Side-chain replacements in an antibody Fv designed against a DUF4258 domain-containing protein

The target was a DUF4258 domain-containing protein from the FCB group, or possibly one domain of it (residues written without a prefix): MQNRLKLRRHAHERRFKRDIRRDEIREVLENGEVIEERPEATPFPKYTMLGWTRYGSRPLHVVAADDEEKDVTYVLTVYEPDPDLWTDDFREKRD

The starting Fv (heavy-chain residues prefixed H: and light-chain residues L:, numbered sequentially along each chain): VH: QVQLQQSGPELVRPGASVKMSCKASGYTFTKYTIHWVKQRPGQALEWIGMIVPSIDIATLNQKFRGKATLNVDKSSNTAYMQLSSLTSEDSAVYYCARRDRAIFYWGQGTTLTVSS VL: DIQMTQSPASLSASVGETVTITCRASENVDNKLTWYQQKQGKSPQLLVYNANKLKEGVPSRFSGSGSGTQFSLKINSLQPEDFGGYFCQHSLFNELTFGGGTKLEVK

Here is the predicted structure of the unmutated complex.
């Protein structure tokens, strides 16, 4: 991924001390799996990526939107998924 | 009912490796993580790591990197843990546990004795 | 890494007394704290999950409280079968950490 990443002001989860580094976010966006898409979202279509970080081997969810004109990926939300809320492969939300 | 049947006790020499098993029944094996936990006599439990059976991805406690290896066999609903380069510090009871959100279902434990 | 500090390490009490055991987390774990009983030579037995939810079948003399970083297990009117080991566990995300344990002994 060569494009710019722009993190939205409140992209990070702040309830817990679970630092997520910019290089981890880029790793997920480059090597991860799309688990959800919102093509109707404005101003840009949104998608959620699941990836597993190389050094921590922890799951991360990255909600992003691409501005193809400016070659920018906006990171809207990034968090480590809660196993109480997500299936154990972290692909689907629990009922 | 959820059951985790762990393999029997092991007596091994220092420097060897051992592989222990955790056979699951009573639930869909690929839907839940399996955690592994160590307990030395008279001491607190220590988390070794977990494995996600559906995608065969393991997460290890840093202390156990190079010591423990986690695997699954989906066809037999069995999780495995291998411990290498054994020392007396590895003598402990080892538990597997299946996680369902906040509730963990524990196996009966496997006792490992590393003796010269 | 989230550390769990449990106190006391040992406790002597008589049948009929009320005792309280505490766990402190080094970081906020929300309500993701679990209490176990462990008899010598046995696997852990769940008592309380999500800080204050009593597992089905556990006597109502057991109760849990707390959130964030400070948690307690209370045992009212101790029975002979309540003596043994107790420990807490956090399960915030996938990494688990356990308290050091409390040995509850008959006085």
């Amino acid at each position: 991924m060569q494009n710019r990443l722009k993190l939205r002001r409140h992209a990070h989860e702040r309830r817990f001390k679970r630092d997520i580094r910019r290089d981890e976010i880029r790793e997920v966006l480059e090597n991860g799996e799309v688990i959800e898409e919102r093509p109707e979202a404005t101003p840009f279509p949104k998608y959620t990526m699941l990836g597993w970080t190389r050094y921590g081997s922890r799951p991360l969810h990255v909600v992003a939107a691409d501005d193809e004109e400016k070659d920018v990926t906006y990171v809207l939300t990034v968090y480590e998924p809660d196993p109480d809320l997500w299936t154990d492969d972290f692909r689907e939300k629990r009922d | 009912q959820v059951q985790l049947q762990q393999s029997g006790p092991e007596l091994v020499r220092p420097g060897a490796s051992v592989k222990m098993s955790c056979k699951a029944s009573g639930y869909t094996f690929t839907k839940y993580t399996i955690h592994w936990v160590k307990q030395r006599p008279g001491q607190a439990l220590e988390w070794i790591g977990m494995i996600v059976p559906s995608i065969d991805i393991a997460t290890l406690n840093q202390k156990f990197r190079g010591k423990a290896t986690l695997n699954v066999d989906k066809s037999s609903n069995t999780a495995y843990m291998q411990l290498s380069s054994l020392t007396s510090e590895d003598s402990a009871v080892y538990y597997c546990a299946r996680r369902d959100r906040a509730i963990f279902y524990w196996g009966q434990g496997t006792t490992l004795t590393v003796s010269s | 890494d989230i550390q769990m500090t449990q106190s006391p390490a040992s406790l002597s009490a008589s049948v009929g007394e009320t005792v309280t055991i505490t766990c402190r987390a080094s970081e906020n774990v929300d309500n993701k704290l679990t209490w176990y009983q462990q008899k010598q030579g046995k696997s852990p037995q769940l008592l309380v999950y999500n800080a204050n939810k009593l597992k089905e079948g556990v006597p109502s003399r057991f109760s849990g409280s707390g959130s964030g970083t400070q948690f307690s297990l209370k045992i009212n009117s101790l029975q002979p079968e309540d003596f043994g080991g107790y420990f807490c566990q956090h399960s915030l995300f996938n990494e688990l950490t356990f308290g050091g344990g409390t040995k509850l002994e008959v006085k």

All structures and binding changes described here were predicted computationally, and none was observed experimentally.

The starting design served as the template, the running best against which variants were compared. The first variant had phenylalanine in place of H:Tyr32 (CDR-H1) and histidine in place of H:Arg99 (CDR-H3), and ranked far lower. H:Phe32 gained a backbone hydrogen bond to Asp88, but H:His99 made only a hydrogen bond to Asp84, where arginine had formed a salt bridge. Losing a positive charge beside this acidic loop was a plausible cause, although the replacements were not tested separately.

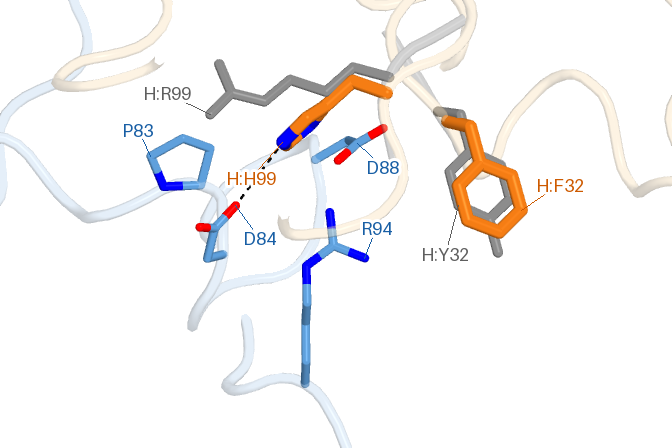
Phenylalanine in place of H:Tyr32 and histidine in place of H:Arg99, with old side chains gray, new ones orange and target residues Pro83, Asp84, Asp88 and Arg94 blue. Only one of the repeated predictions is pictured each time, with dashes for its possible hydrogen bonds; the text follows the consensus of the predictions, so the two can differ.

Phenylalanine in place of L:Asn94 (CDR-L3) gave a predicted loss. The asparagine had only grazed the target, whereas the ring lay against Arg58, Pro59 and Glu80. However, the H:Arg99–Asp84 salt bridge disappeared and L:Phe93 lost touch with Pro81 and Asp82, suggesting that the ring fitted at its neighbors' expense.

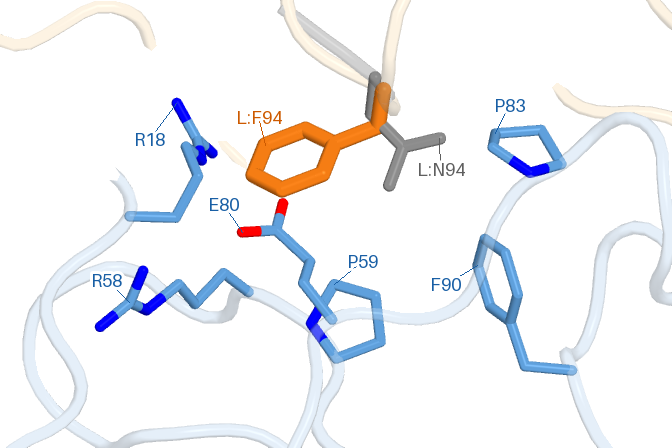
Phenylalanine in place of L:Asn94, with Arg58, Pro59, Glu80 and Phe90.

With serine in place of H:Arg101 (CDR-H3), the ranking was essentially unchanged, and the template was retained. The arginine had rested against Asp84 and Arg94, close to the latter's like charge. Serine removed that charge and hydrogen-bonded to Asp84, while H:Thr33 lost its backbone hydrogen bond to Asp88. These effects may have canceled out.

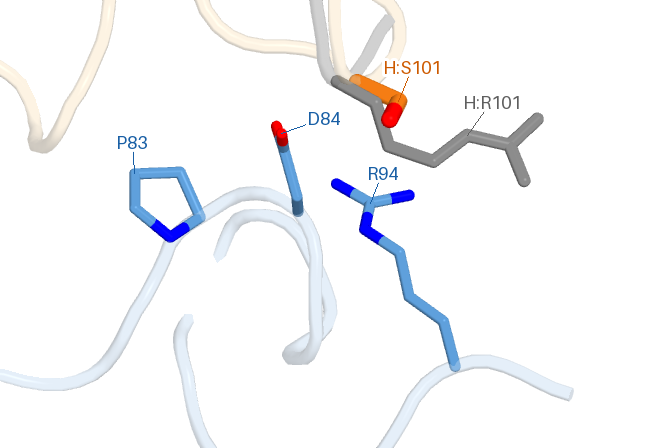
Serine in place of H:Arg101, with Pro83, Asp84 and Arg94.

Tyrosine in place of L:Phe93 (CDR-L3) made a much poorer predicted binder. The ring still met Phe16, Arg18 and Glu80 but no longer Pro81 or Asp82, and L:Glu27 parted from Lys17. The site may have had little tolerance for an added polar group.

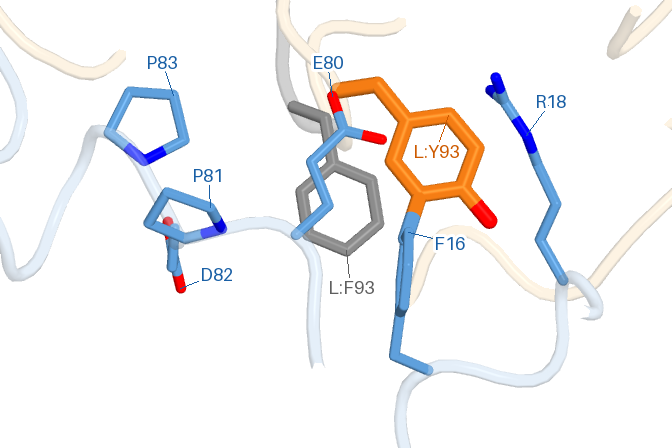
Tyrosine in place of L:Phe93, with Phe16, Arg18, Glu80, Pro81 and Asp82.

The variant with tryptophan in place of H:Ile57 (CDR-H2) ranked higher and became the template. Isoleucine had touched only Trp52, whereas the indole also covered Ser57 and Arg58, and H:Thr59 gained a further hydrogen bond to Ser57. A broad aromatic face probably suited these strands, where both tryptophan and arginine offered flat surfaces.

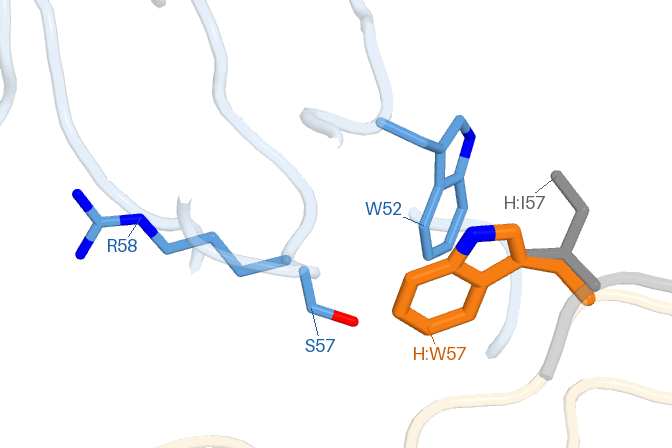
Tryptophan in place of H:Ile57, with Trp52, Ser57 and Arg58.

Arginine in place of L:Glu27 (CDR-L1) left the Fv far less likely to bind, by the model. The glutamate's contact with Lys17 gave way to a hydrogen bond with the Phe16 backbone, and L:Asn28 lost its bond to the Arg15 backbone. The charge reversal was probably unfavorable beside Arg15, Lys17 and Arg18.

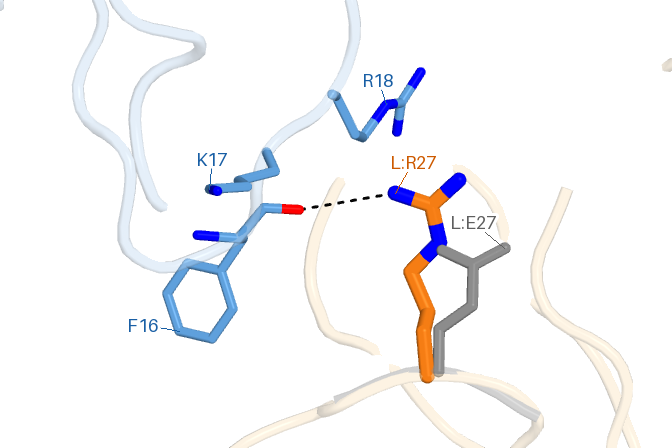
Arginine in place of L:Glu27, with Phe16, Lys17 and Arg18.

Aspartate in place of H:Arg101, together with tyrosine in place of L:Asn94, produced a large predicted loss. The model could not place this variant reliably, so its contacts were unknown. Repulsion from Asp84 and crowding by another ring at L:94 were both possible, but could not be distinguished.

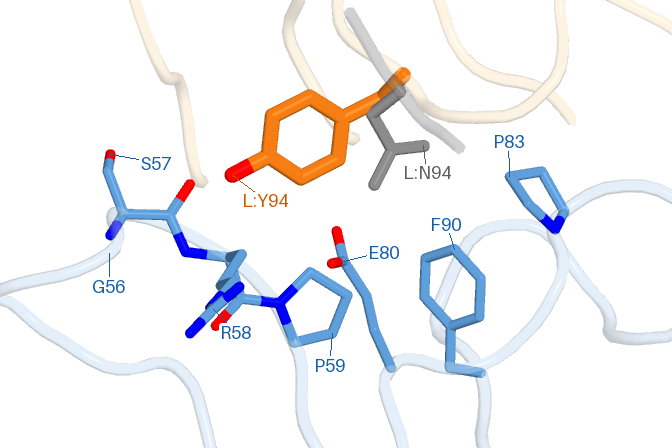
Tyrosine in place of L:Asn94, overlaid on the template's pose, with Arg58, Pro59, Glu80 and Phe90.

Glutamine in place of H:Thr59 (CDR-H2) ranked lower. It kept the hydrogen bond to the Ser57 backbone and reached Arg58, but gave up threonine's other bond to Ser57. A short hydroxyl side chain appeared to match this serine better than a long, flexible amide.

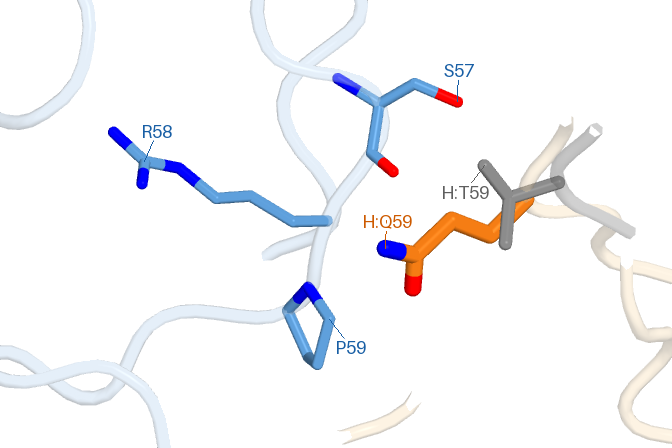
Glutamine in place of H:Thr59, with Ser57, Arg58 and Pro59.

A variant combining serine in place of H:Arg101 with glycine in place of L:Glu95 (CDR-L3) was a far poorer predicted binder. Its position on the target was uncertain. Since the serine alone had been neutral, albeit on the earlier template, the glycine was the likelier cause: it removed the side chain that formed a salt bridge with Arg18 and may have loosened the loop.

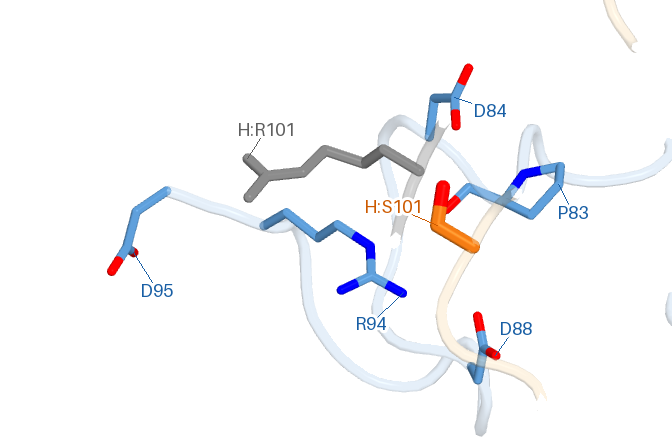
Serine in place of H:Arg101, with Pro83, Asp84 and Arg94.

Arginine in place of L:Phe93 also ranked far lower. No dependable binding geometry emerged. The replacement removed the ring that lay against Phe16, Arg18 and Glu80 and, like the tyrosine result, suggested a preference for a nonpolar aromatic group.

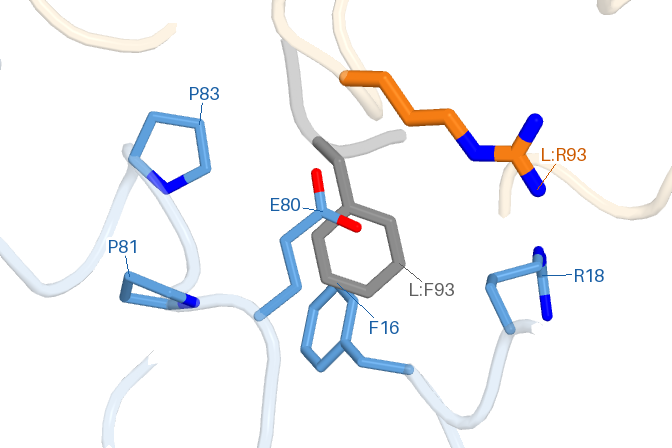
Arginine in place of L:Phe93, with Phe16, Arg18 and Glu80.

A large predicted loss followed from isoleucine in place of H:Thr33 (CDR-H1). Threonine had sat against Asp88, but the new complex was too uncertain for contacts to be assigned. A larger, wholly nonpolar side chain was presumably ill suited to the neighboring carboxylate.

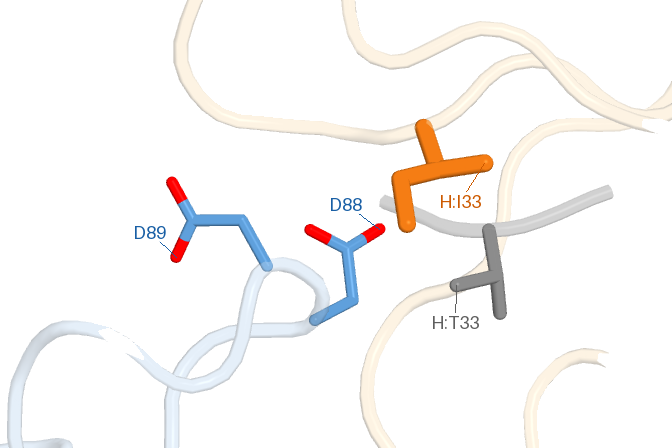
Isoleucine in place of H:Thr33, with Asp88 and Asp89.

Serine in place of H:Thr33, paired with leucine in place of L:Asn94, gave a predicted gain, and both were carried into the template. H:Ser33 hydrogen-bonded to Asp88 through backbone and side chain, where threonine had merely touched it in the preceding template. L:Leu94 settled against Pro59 and Phe90, apparently filling a hydrophobic site without the disruption seen with phenylalanine. Either replacement, or both, could have been responsible.

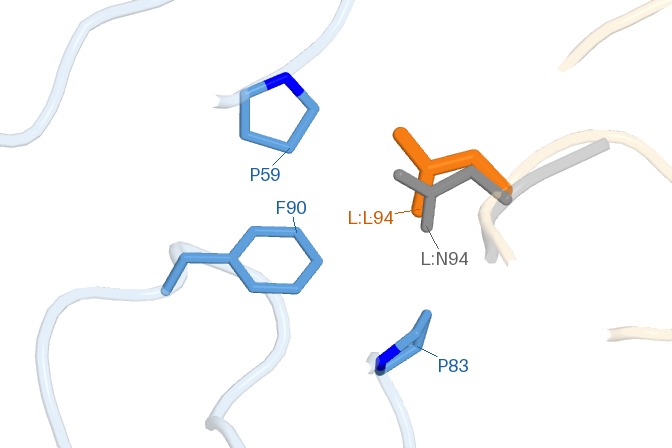
Leucine in place of L:Asn94, with Pro59, Pro83 and Phe90.

With methionine in place of L:Asp30 (CDR-L1) and valine in place of L:Leu92 (CDR-L3), the Fv was much less likely to bind, by the model. Both new side chains still touched Phe16, but the aspartate's salt bridge to Arg15 was gone, as was the contact between L:Asn28 and Phe16. The missing charge pair may have contributed, though the smaller valine could not be excluded.

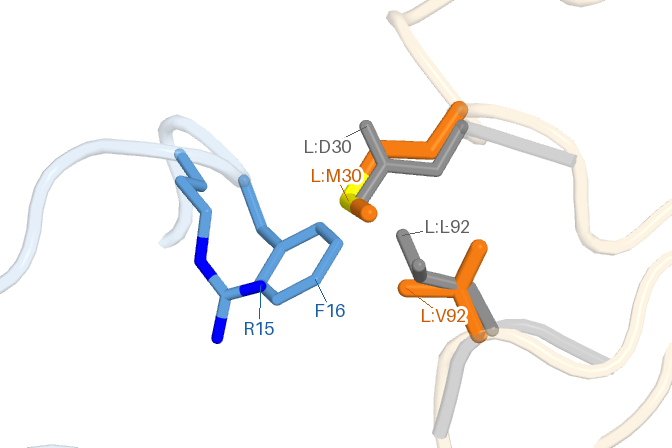
Methionine in place of L:Asp30 and valine in place of L:Leu92, with Arg15 and Phe16.

Tryptophan in place of L:Asp30, combined with tyrosine in place of L:Phe93, ranked lower. The indole only brushed Arg15 and Phe16, so the salt bridge was again absent. L:Tyr93 and L:Asn28 both lost contact with Phe16. The result was consistent with the earlier losses involving these positions, but isolated neither.

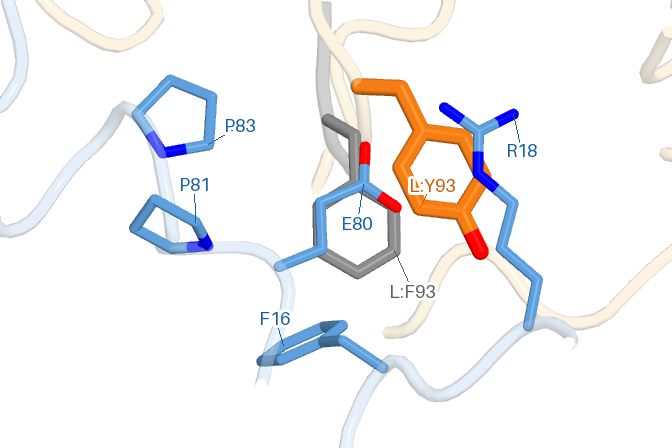
Tyrosine in place of L:Phe93, with Phe16, Arg18 and Glu80.

Threonine in place of H:Pro53 (CDR-H2) made a better predicted binder and was retained. Neither residue touched the target consistently, so the contacts did not explain the gain. An indirect effect on the loop carrying H:Val52, H:Ile55 and H:Trp57 was possible.

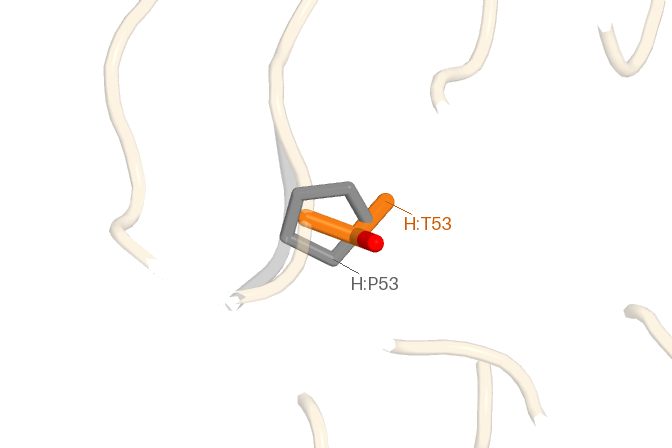
Threonine in place of H:Pro53, with no target residue near enough to be drawn.

This variant was the best overall and ranked far higher than the starting design, with a confidently predicted interface. It carried H:Ser33, H:Thr53, H:Trp57 and L:Leu94.

Its sequence was: VH: QVQLQQSGPELVRPGASVKMSCKASGYTFTKYSIHWVKQRPGQALEWIGMIVTSIDWATLNQKFRGKATLNVDKSSNTAYMQLSSLTSEDSAVYYCARRDRAIFYWGQGTTLTVSS VL: DIQMTQSPASLSASVGETVTITCRASENVDNKLTWYQQKQGKSPQLLVYNANKLKEGVPSRFSGSGSGTQFSLKINSLQPEDFGGYFCQHSLFLELTFGGGTKLEVK

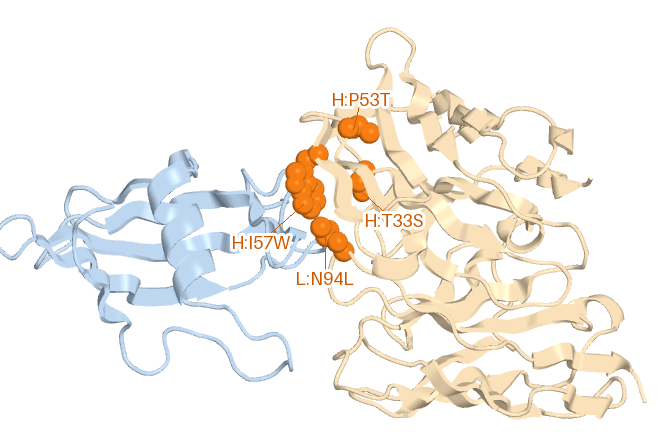
The final complex, with the target pale blue, the Fv pale orange and side chains that differ from the start as orange spheres.

Overall, the predictions favored a broad aromatic side chain at H:57 over Trp52, Ser57 and Arg58, and short hydroxyl side chains at H:59 and H:33, facing Ser57 and Asp88. They favored phenylalanine at L:93 against Phe16, Arg18 and Glu80, and threonine over proline at H:53. Leucine at L:94, against Pro59 and Phe90, was supported only jointly with H:Ser33. Complementary charge also appeared to be preferred, although much of that evidence came from paired replacements: acidic L:27, L:30 and L:95 faced the basic Arg15–Arg18 segment, while H:Arg99 and the unvaried L:Lys32 faced the acidic Asp82–Asp84 segment. H:101 tolerated serine as a single replacement. The model disfavored variants that removed these salt bridges or had a positive charge at L:27, tyrosine or arginine at L:93, an aromatic ring at L:94, isoleucine at H:33 or glutamine at H:59.